Mutations in a nanobody directed at the UPF0102 protein C8D97_110163

A leucine on a strand of the target, the gammaproteobacterial UPF0102 protein C8D97_110163, lay where the CDR1 and CDR2 loops of a 119-residue nanobody met its surface. Beside it, the binder's CDR3 ran along a charged target helix. All structures and binding changes described here were computed predictions, not experimental observations.

Target sequence: MKLLQRILKPKKLLNNQSLNLNSPSQKMGDFYEQKALKQLEAQGLTCLEKNFCCKLGEIDLIMQQQQTIVFIEVRYRKQNKFGSALESVTPSKQAKLIRTANLYLTQHQLHNKAACRFDVVTFDNEQFNWIKNAFSS

Starting binder sequence: QVQLVESGGGLVQPGGSLRLSCAASGFTLERARMYWVRQAPGKGPEWLSHMAGFLGIKKYTDSVKGRFTISRDNAKNTLYLQMNSLKPDDTAVYYCVAERYYPEETYYWGQGTQVTVSS

Predicted structure:
């Protein structure tokens, strides 16, 4: 490994929303987001954006599978009695995700240029689950 | 083996233009988030622009928006940075960077190309 590459490897970037933050809570979310990215990239998806935030809401991951933009909610949970992680994505949360996704598409002039869908990735006791097309807009 | 090779740097007058190239091998550009990063003498790295995905979705930092354009030629597997209206403050080593997540999160850096803007 060349010394120059090690020194210049970015930990923080100017004006970059996708980089690691050092808080403990951000570090836990970053861990499961990184696990999701690894698993999904192995399946042929490419990362477009991480932790997209705006006034309307947040999207954990925005990825691309071929010609389709995939908006992804990452959840990590202990087992509980309230059913699957999919059921925890309430209609109110779905609406917020849809509004936020529409803003992203507008900012990049992607309306009518790409199909999109909403997926959920869960980690229940470290078990990766990928729920494609978890809800529709 | 992933390899990134930058070229196109040099000495240019204020107000001038340059186009940087980054030839990639070992992966296709469409399958990574690609960045241009610069480092001026005595300063930390500055992430200028990125391009991602099959659709080539672009983003720019405010300091270069409107002056710099990121692009790529997928057939040549080459990333470009067109730099217009160059200022002395743009003097730096410019790096091409690829971000991959499988099998591990890794940032691959080129060796850099020097851009010097002076009268």
């Amino acid at each position: 490994m060349k010394l120059l590459q090690r020194i210049l490897k970015p930990k923080k970037l100017l004006n970059n929303q996708s980089l690691n933050l050092n808080s403990p809570s951000q570090k836990m979310g970053d861990f499961y987001e990184q696990k999701a990215l690894k698993q999904l990239e192995a399946q042929g998806l490419t990362c477009l954006e991480k932790n997209f935030c705006c006034k309307l809401g947040e999207i954990d991951l925005i990825m691309q599978q071929q010609q389709t933009i995939v908006f992804i909610e990452v959840r990590y949970r202990k087992q509980n009695k309230f059913g699957s992680a999919l059921e925890s994505v309430t209609p109110s949360k779905q609406a917020k995700l849809i509004r936020t996704a529409n803003l992203y598409l507008t900012q990049h002039q992607l309306h009518n240029k790409a199909a999109c869908r909403f997926d959920v990735v869960t980690f229940d006791n470290e078990q990766f689950n990928w729920i494609k097309n978890a809800f529709s807009s | 083996q992933v390899q990134l090779v930058e070229s196109g740097g040099g000495l240019v007058q204020p107000g001038g233009s340059l186009r940087l190239s980054c030839a990639a091998s070992g992966f296709t550009l469409e399958r990574a988030r690609m960045y241009w990063v610069r480092q001026a003498p005595g300063k930390g790295p500055e992430w200028l622009s990125h391009m991602a995905g099959f659709l080539g979705i672009k983003k720019y930092t405010d300091s270069v928006k409107g002056r710099f354009t990121i692009s790529r030629d997928n057939a040549k597997n080459t990333l470009y940075l067109q730099m217009n209206s160059l200022k002395p403050d743009d003097t730096a080593v410019y790096y091409c960077v690829a971000e991959r997540y499988y099998p591990e999160e890794t940032y691959y850096w080129g060796q850099g190309t020097q851009v010097t803007v002076s009268s």

Residues were numbered sequentially along each chain, not by an antibody scheme. Each trial mutated the baseline, meaning the best binder design up to that point.

In trial 1, mutating glycine 53 to serine and tyrosine 107 to asparagine was predicted to hinder binding severely. Binder Gly53 in CDR2 had grazed target Thr46, Leu48 and Gln64, while Tyr107 in CDR3 had rested against target Lys9 and Pro10. The variant could not be placed reliably, so crowding at position 53 and loss of the aromatic ring both remained possible causes.

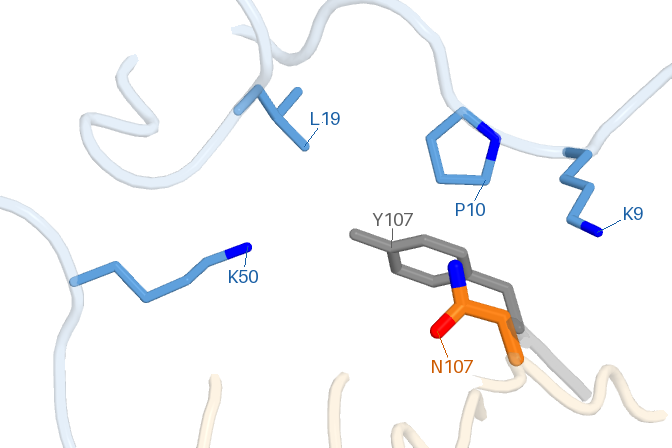
Tyrosine 107 to asparagine, overlaid on the earlier pose, with the old side chain gray, the new one orange and target residues including Lys9 and Pro10 blue. Only one of the repeated predictions is pictured each time, with dashes for its possible hydrogen bonds; the text counts only contacts that most of the models share.

Applied to the baseline in trial 2, isoleucine 57 to leucine with proline 103 to glycine strongly disfavored modelled binding. Binder Ile57 in CDR2 had nestled against target Leu48, His108 and Leu110, and the backbone of Pro103 in CDR3 had hydrogen-bonded to target Lys38. No dependable pose emerged. Altered branching or a looser loop could have been responsible.

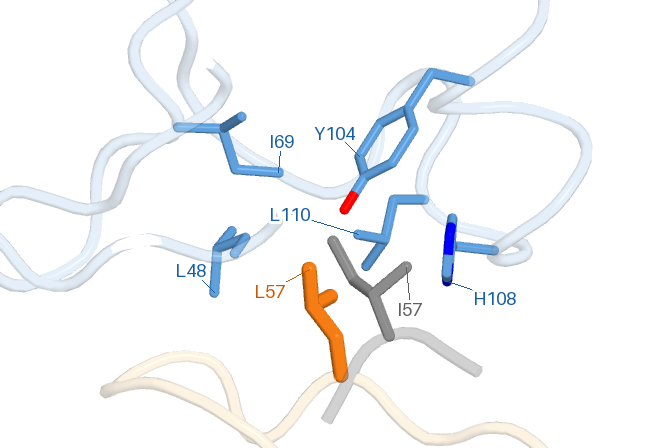
Isoleucine 57 to leucine, with target Leu48, Ile69, Tyr104, His108 and Leu110.

Of the baseline and the alanine 32 to lysine variant in trial 3, the better predicted binder was by far the baseline. Binder Ala32 in CDR1 had only brushed target Thr46. A long, charged side chain may not have fitted there or may have disturbed the loop, although the variant's placement was too uncertain to tell.

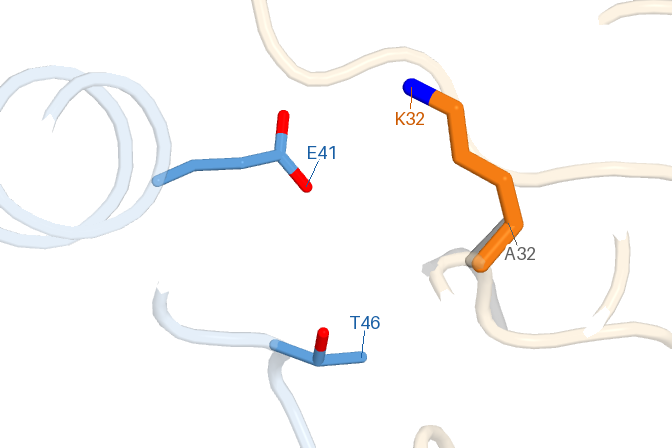
Alanine 32 to lysine, overlaid on the earlier pose, with target Glu41 and Thr46.

Trial 4 changed tyrosine 101 to leucine, and predicted affinity worsened sharply. Binder Tyr101 in CDR3 had lain against target Leu37, Glu41, Cys47 and Lys50, hydrogen-bonding to that lysine and, through its backbone, to the glutamate. The variant had no credible pose. Leucine, though hydrophobic, presumably lacked the flat ring and hydroxyl needed to span helix and strand.

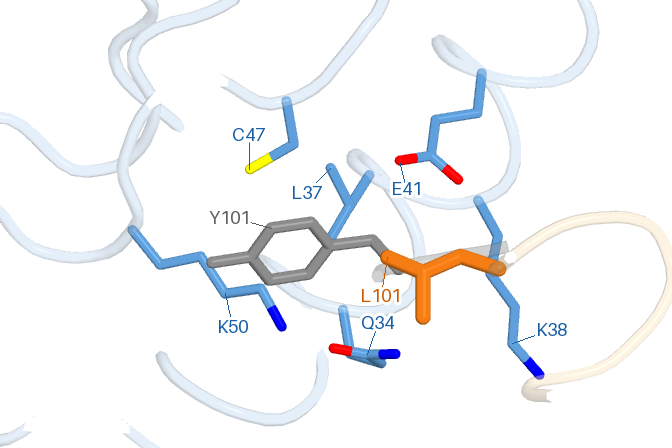
Tyrosine 101 to leucine, with target Leu37, Glu41, Cys47 and Lys50.

Judged against the baseline, arginine 31 to asparagine with arginine 100 to glutamine conferred improved predicted binding in trial 5. In CDR1, Arg31 had skimmed target Glu41, Gly44 and Thr46, whereas Asn31 made a backbone hydrogen bond to that threonine. In CDR3, Gln100 kept only a light touch on target Glu41, where arginine had formed a salt bridge.

The pose shifted: binder Phe54 gained packing against target Gln64, binder Leu55 lost its packing and hydrogen bond there, and binder Tyr101 eased off target Cys47. The salt bridge thus seemed dispensable, although neither mutation could be credited alone. Both were carried forward.

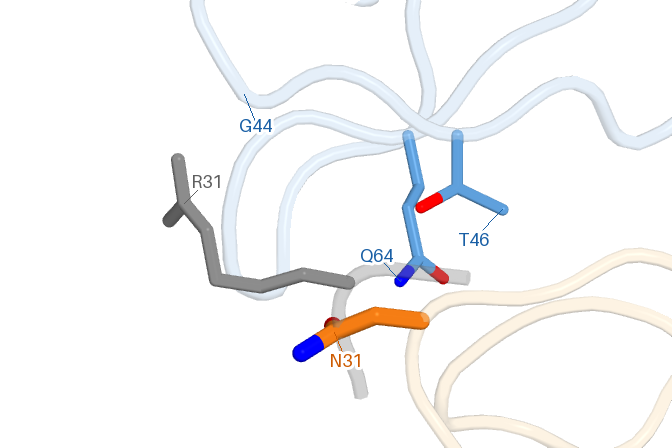
Arginine 31 to asparagine, with target Gly44, Thr46 and Gln64.

Trial 6 examined glutamate 30 to leucine with asparagine 31 to glutamine, and the result was a large loss of computed binding relative to the baseline. The backbones of these CDR1 residues had hydrogen-bonded to target Gln64 and Thr46, respectively. Such bonds need no particular side chain, so the contacts did not directly explain the loss, and the variant's pose was unresolved.

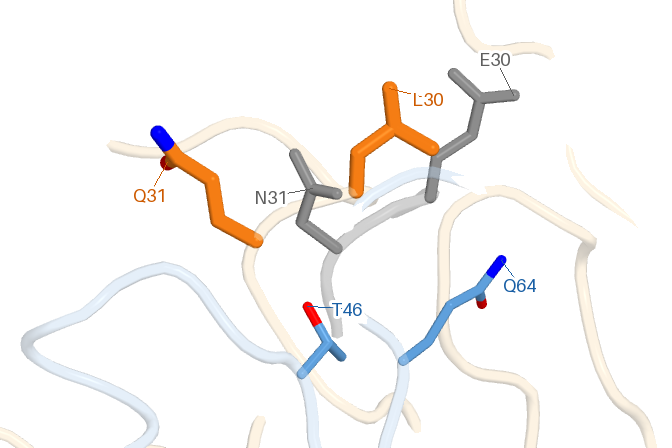
Glutamate 30 to leucine and asparagine 31 to glutamine, with target Thr46 and Gln64.

In trial 7, arginine 33 to valine with tyrosine 35 to glycine was predicted to hinder binding greatly. In CDR1, Arg33 had leaned on target Cys47 and hydrogen-bonded to the backbone of target Leu48, while Tyr35 had made no lasting contact. The complex became uncertain. Valine's side chain could not supply that bond, and glycine may also have weakened the binder's own structure.

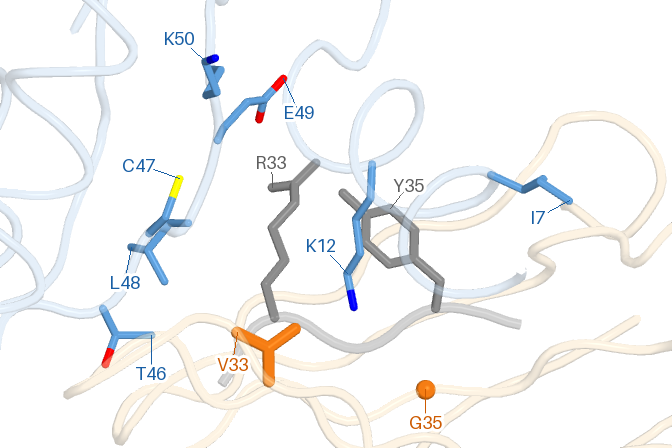
Arginine 33 to valine and tyrosine 35 to glycine, with target Cys47, Leu48 and Glu49.

Applied to the baseline in trial 8, proline 103 to tryptophan heavily disfavored predicted binding. No trustworthy pose remained to show whether the backbone bond to target Lys38 survived. Proline restricts backbone rotation, and binder Pro103 plausibly held CDR3 in a shape that presented its carbonyl to the helix.

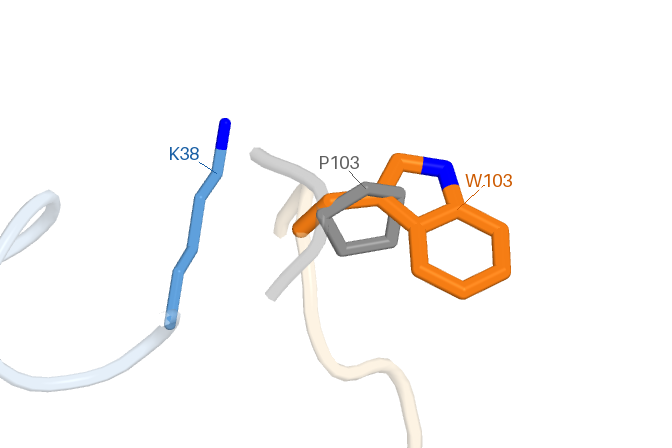
Proline 103 to tryptophan, with target Lys38.

Between the baseline and the trial 9 variant, glycine 53 to proline with isoleucine 57 to valine, the baseline was expected to bind much better. Proline may have distorted CDR2 where binder Gly53 had approached the target strands, and valine offered less surface to target Leu48, His108 and Leu110. The variant lacked a reliable pose, and these effects could not be separated.

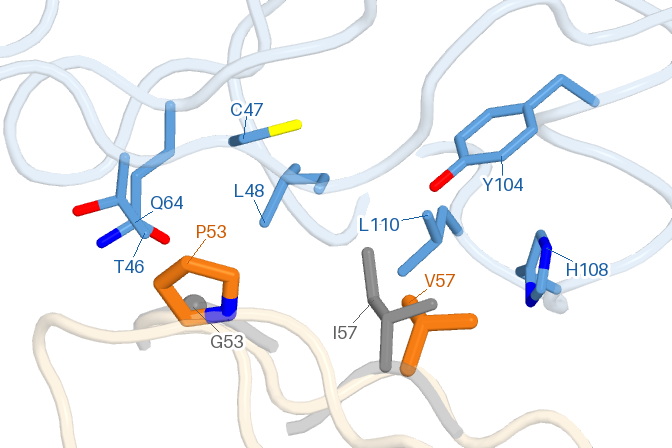
Glycine 53 to proline and isoleucine 57 to valine, overlaid on the earlier pose, with target Leu48, Gln64, His108 and Leu110.

Trial 10 introduced tyrosine 101 to methionine and tyrosine 102 to glutamine, and computed affinity worsened greatly. Both binder tyrosines had made backbone hydrogen bonds to target Glu41, with Tyr101 resting on target Leu37 and Tyr102 on target Glu41 and Ala42. Flexible side chains probably covered this helix less well than rings, though no convincing complex was obtained.

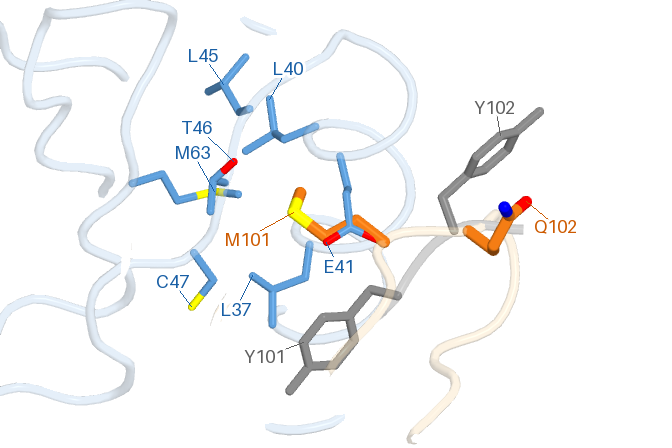
Tyrosine 101 to methionine and tyrosine 102 to glutamine, overlaid on the earlier pose, with target Leu37, Glu41 and Cys47.

Judged against the baseline, isoleucine 57 to phenylalanine with tyrosine 102 to lysine conferred much diminished predicted binding in trial 11. Phenylalanine may have been too bulky for the patch formed by target Leu48, His108 and Leu110, while lysine removed the ring that had covered target Glu41 and Ala42. The new contacts could not be established.

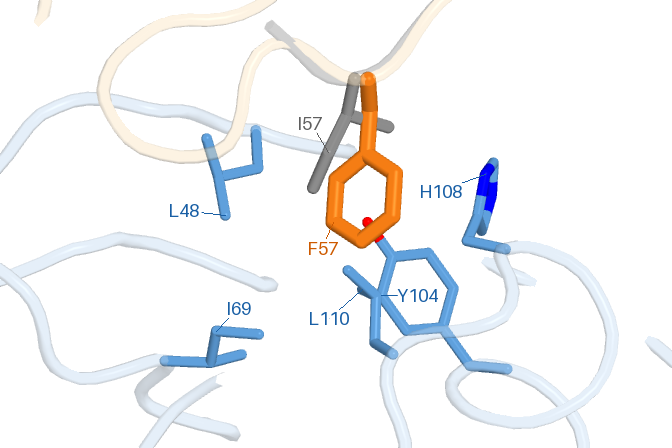
Isoleucine 57 to phenylalanine, overlaid on the earlier pose, with target Leu48, His108 and Leu110.

Trial 12 examined isoleucine 57 to valine with tyrosine 108 to isoleucine, and modelled binding fell far below the baseline. Binder Tyr108 in CDR3 had no persistent target contact, so reduced packing by valine near target Leu48 and Leu110 was one explanation. The pose was indeterminate, however, and the tyrosine might have supported its own loop.

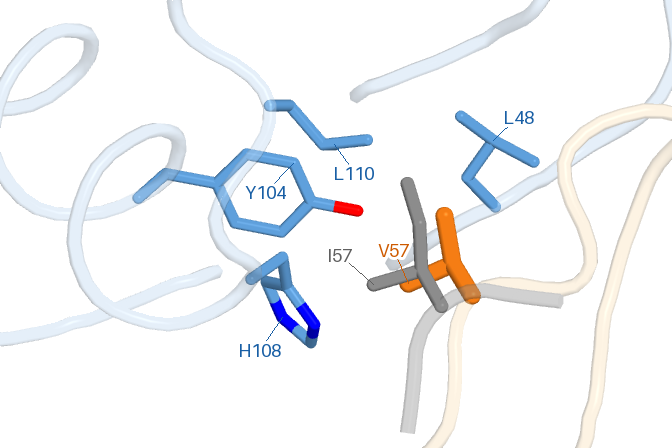
Isoleucine 57 to valine, with target Leu48, Tyr104, His108 and Leu110.

In trial 13, tyrosine 101 to proline with tyrosine 108 to histidine was expected to hinder binding severely. Proline lacked the ring that had met target Leu37, the hydroxyl suited to target Lys50 and a backbone amide hydrogen to offer target Glu41. The variant found no well-defined pose, and a contribution from binder His108 could not be excluded.

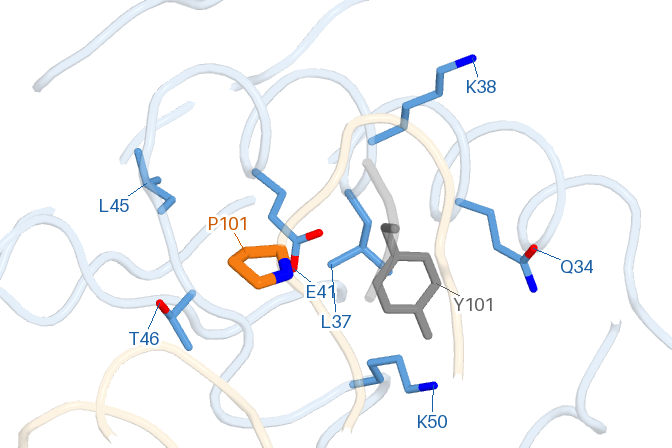
Tyrosine 101 to proline, overlaid on the earlier pose, with target Leu37, Glu41 and Lys50.

Applied to the baseline in trial 14, phenylalanine 54 to leucine with proline 103 to glutamine strongly disfavored computed binding. Binder Phe54 in CDR2 had lain across target Gln64, Gln66 and Gln67, its backbone bonded to the first, while binder Pro103 had engaged target Lys38. With the variant's placement in doubt, lost aromatic surface and lost rigidity were both plausible causes.

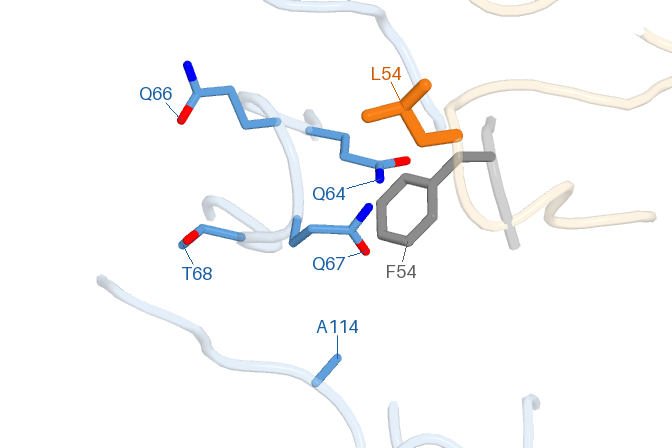
Phenylalanine 54 to leucine, with target Gln64, Gln66 and Gln67.

Of the baseline and the trial 15 variant, phenylalanine 54 to tyrosine with isoleucine 57 to alanine, the baseline was the far better predicted binder. Tyrosine added a hydroxyl near the target glutamines, whereas alanine removed most of the side chain that had reached target Leu48, His108 and Leu110. The truncation seemed the likelier cause, but it was not isolated and the pose was unreliable.

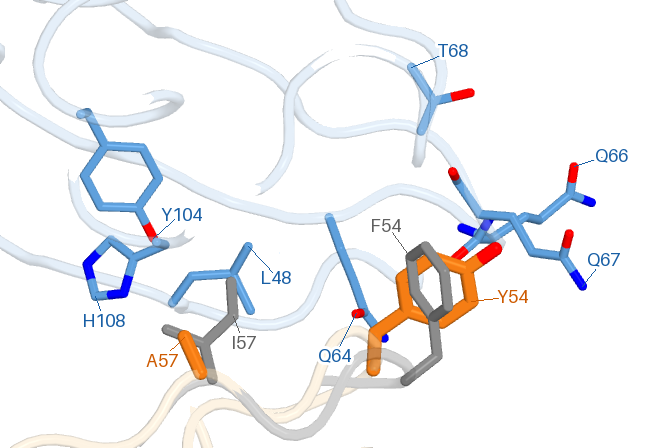
Phenylalanine 54 to tyrosine and isoleucine 57 to alanine, overlaid on the earlier pose, with target Leu48, Gln64, Gln67 and His108.

Trial 16 changed arginine 33 to lysine, and predicted affinity was roughly maintained. Binder Lys33 kept the hydrogen bond to the backbone of target Leu48 and lay against that residue instead of target Cys47, suggesting that either long, basic donor could serve. As the pose shifted, binder Leu55 replaced Phe54 against target Gln64, and the phenylalanine also left target Gln66. Target Lys50 gained packing from binder Tyr101 but lost its salt bridge to binder Glu99. The baseline was retained.

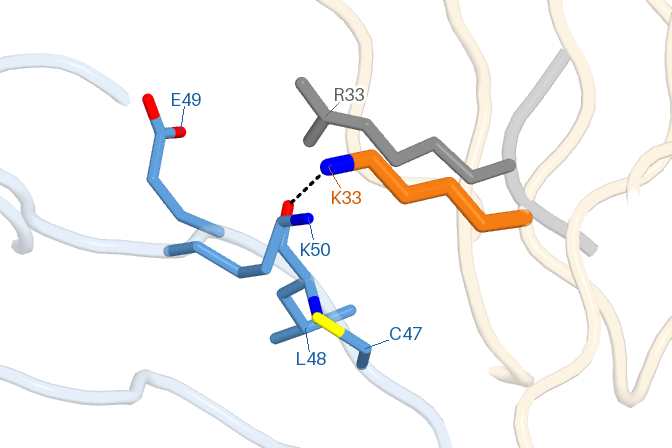
Arginine 33 to lysine, with target Cys47, Leu48, Glu49 and Lys50.

Judged against the baseline, leucine 55 to tyrosine conferred improved predicted binding in trial 17. In CDR2, Leu55 had only grazed target Gln64, Ile69, Leu110 and Ala114. The tyrosine settled against target Gln67, Ile69, Leu110 and Ala114 and hydrogen-bonded to the backbone of that glutamine, apparently filling a hydrophobic patch while reaching its polar rim. In the adjusted pose, binder Tyr101 gained packing against target Cys47 and Lys50, and binder Phe54 lost packing against target Gln64 and Gln66. The mutation was carried forward.

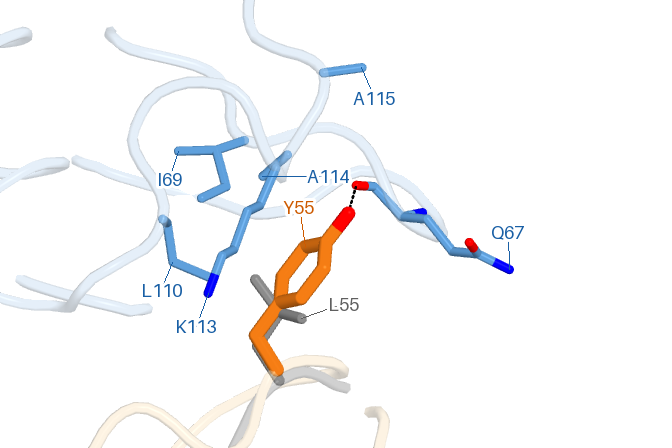
Leucine 55 to tyrosine, with target Gln67, Ile69, Leu110 and Ala114.

Trial 18 examined lysine 58 to threonine with glutamate 105 to proline, and the result was a gain in predicted binding over the baseline. Position 58 in CDR2 brushed target His108 before and after. In CDR3, Glu105 had skimmed target Lys9 and Gln34, and proline skimmed only the latter. The pose moved and binder Glu30 lost its backbone bond to target Gln64, so the contacts did not explain the gain, though proline may have stiffened the loop. Both mutations were kept.

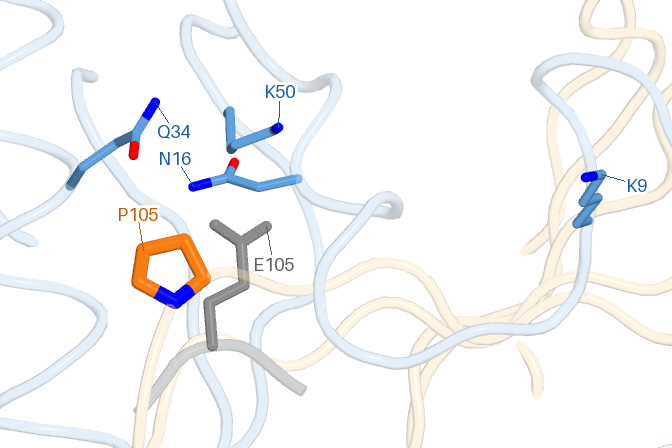
Glutamate 105 to proline, with target Lys9, Asn16, Gln34 and Lys50.

The best design overall carried Asn31, Tyr55, Thr58, Gln100 and Pro105. Its interface was modelled with confidence, and it was predicted to bind far better than the starting nanobody.

Final binder sequence: QVQLVESGGGLVQPGGSLRLSCAASGFTLENARMYWVRQAPGKGPEWLSHMAGFYGITKYTDSVKGRFTISRDNAKNTLYLQMNSLKPDDTAVYYCVAEQYYPEPTYYWGQGTQVTVSS

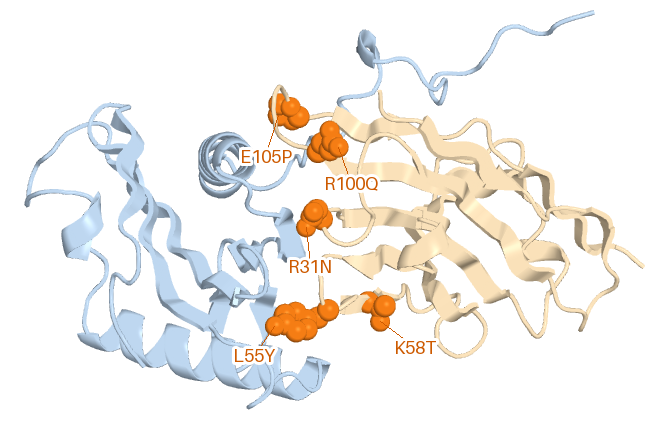
The final complex, with the target pale blue, the binder pale orange and side chains that differed from the start as orange spheres.

Taken together, the predictions favored a binder that covered the target's hydrophobic patch with CDR2, bonded to its strand backbone with CDR1 and laid aromatic CDR3 residues along its helix. In CDR2, this meant a ring with a polar tip at position 55, reaching target Gln67, Ile69 and Leu110, alongside Gly53, aromatic Phe54 and branched Ile57. In CDR1, it meant a small residue at 32 and arginine or lysine at 33 for the backbone of target Leu48. In CDR3, Tyr101, Tyr102 and rigid Pro103 engaged the helix around target Lys38 and Glu41. Binder Lys59 and Glu99, never mutated, supplied complementary charges for target Glu49 and Lys50.

The predictions most clearly disfavored lysine at binder position 32, leucine at 101 and tryptophan at 103. Replacing binder Gly53, Phe54, Ile57 or Tyr102 also looked best avoided, even with similar side chains at 54 and 57, although that evidence came only from paired mutations.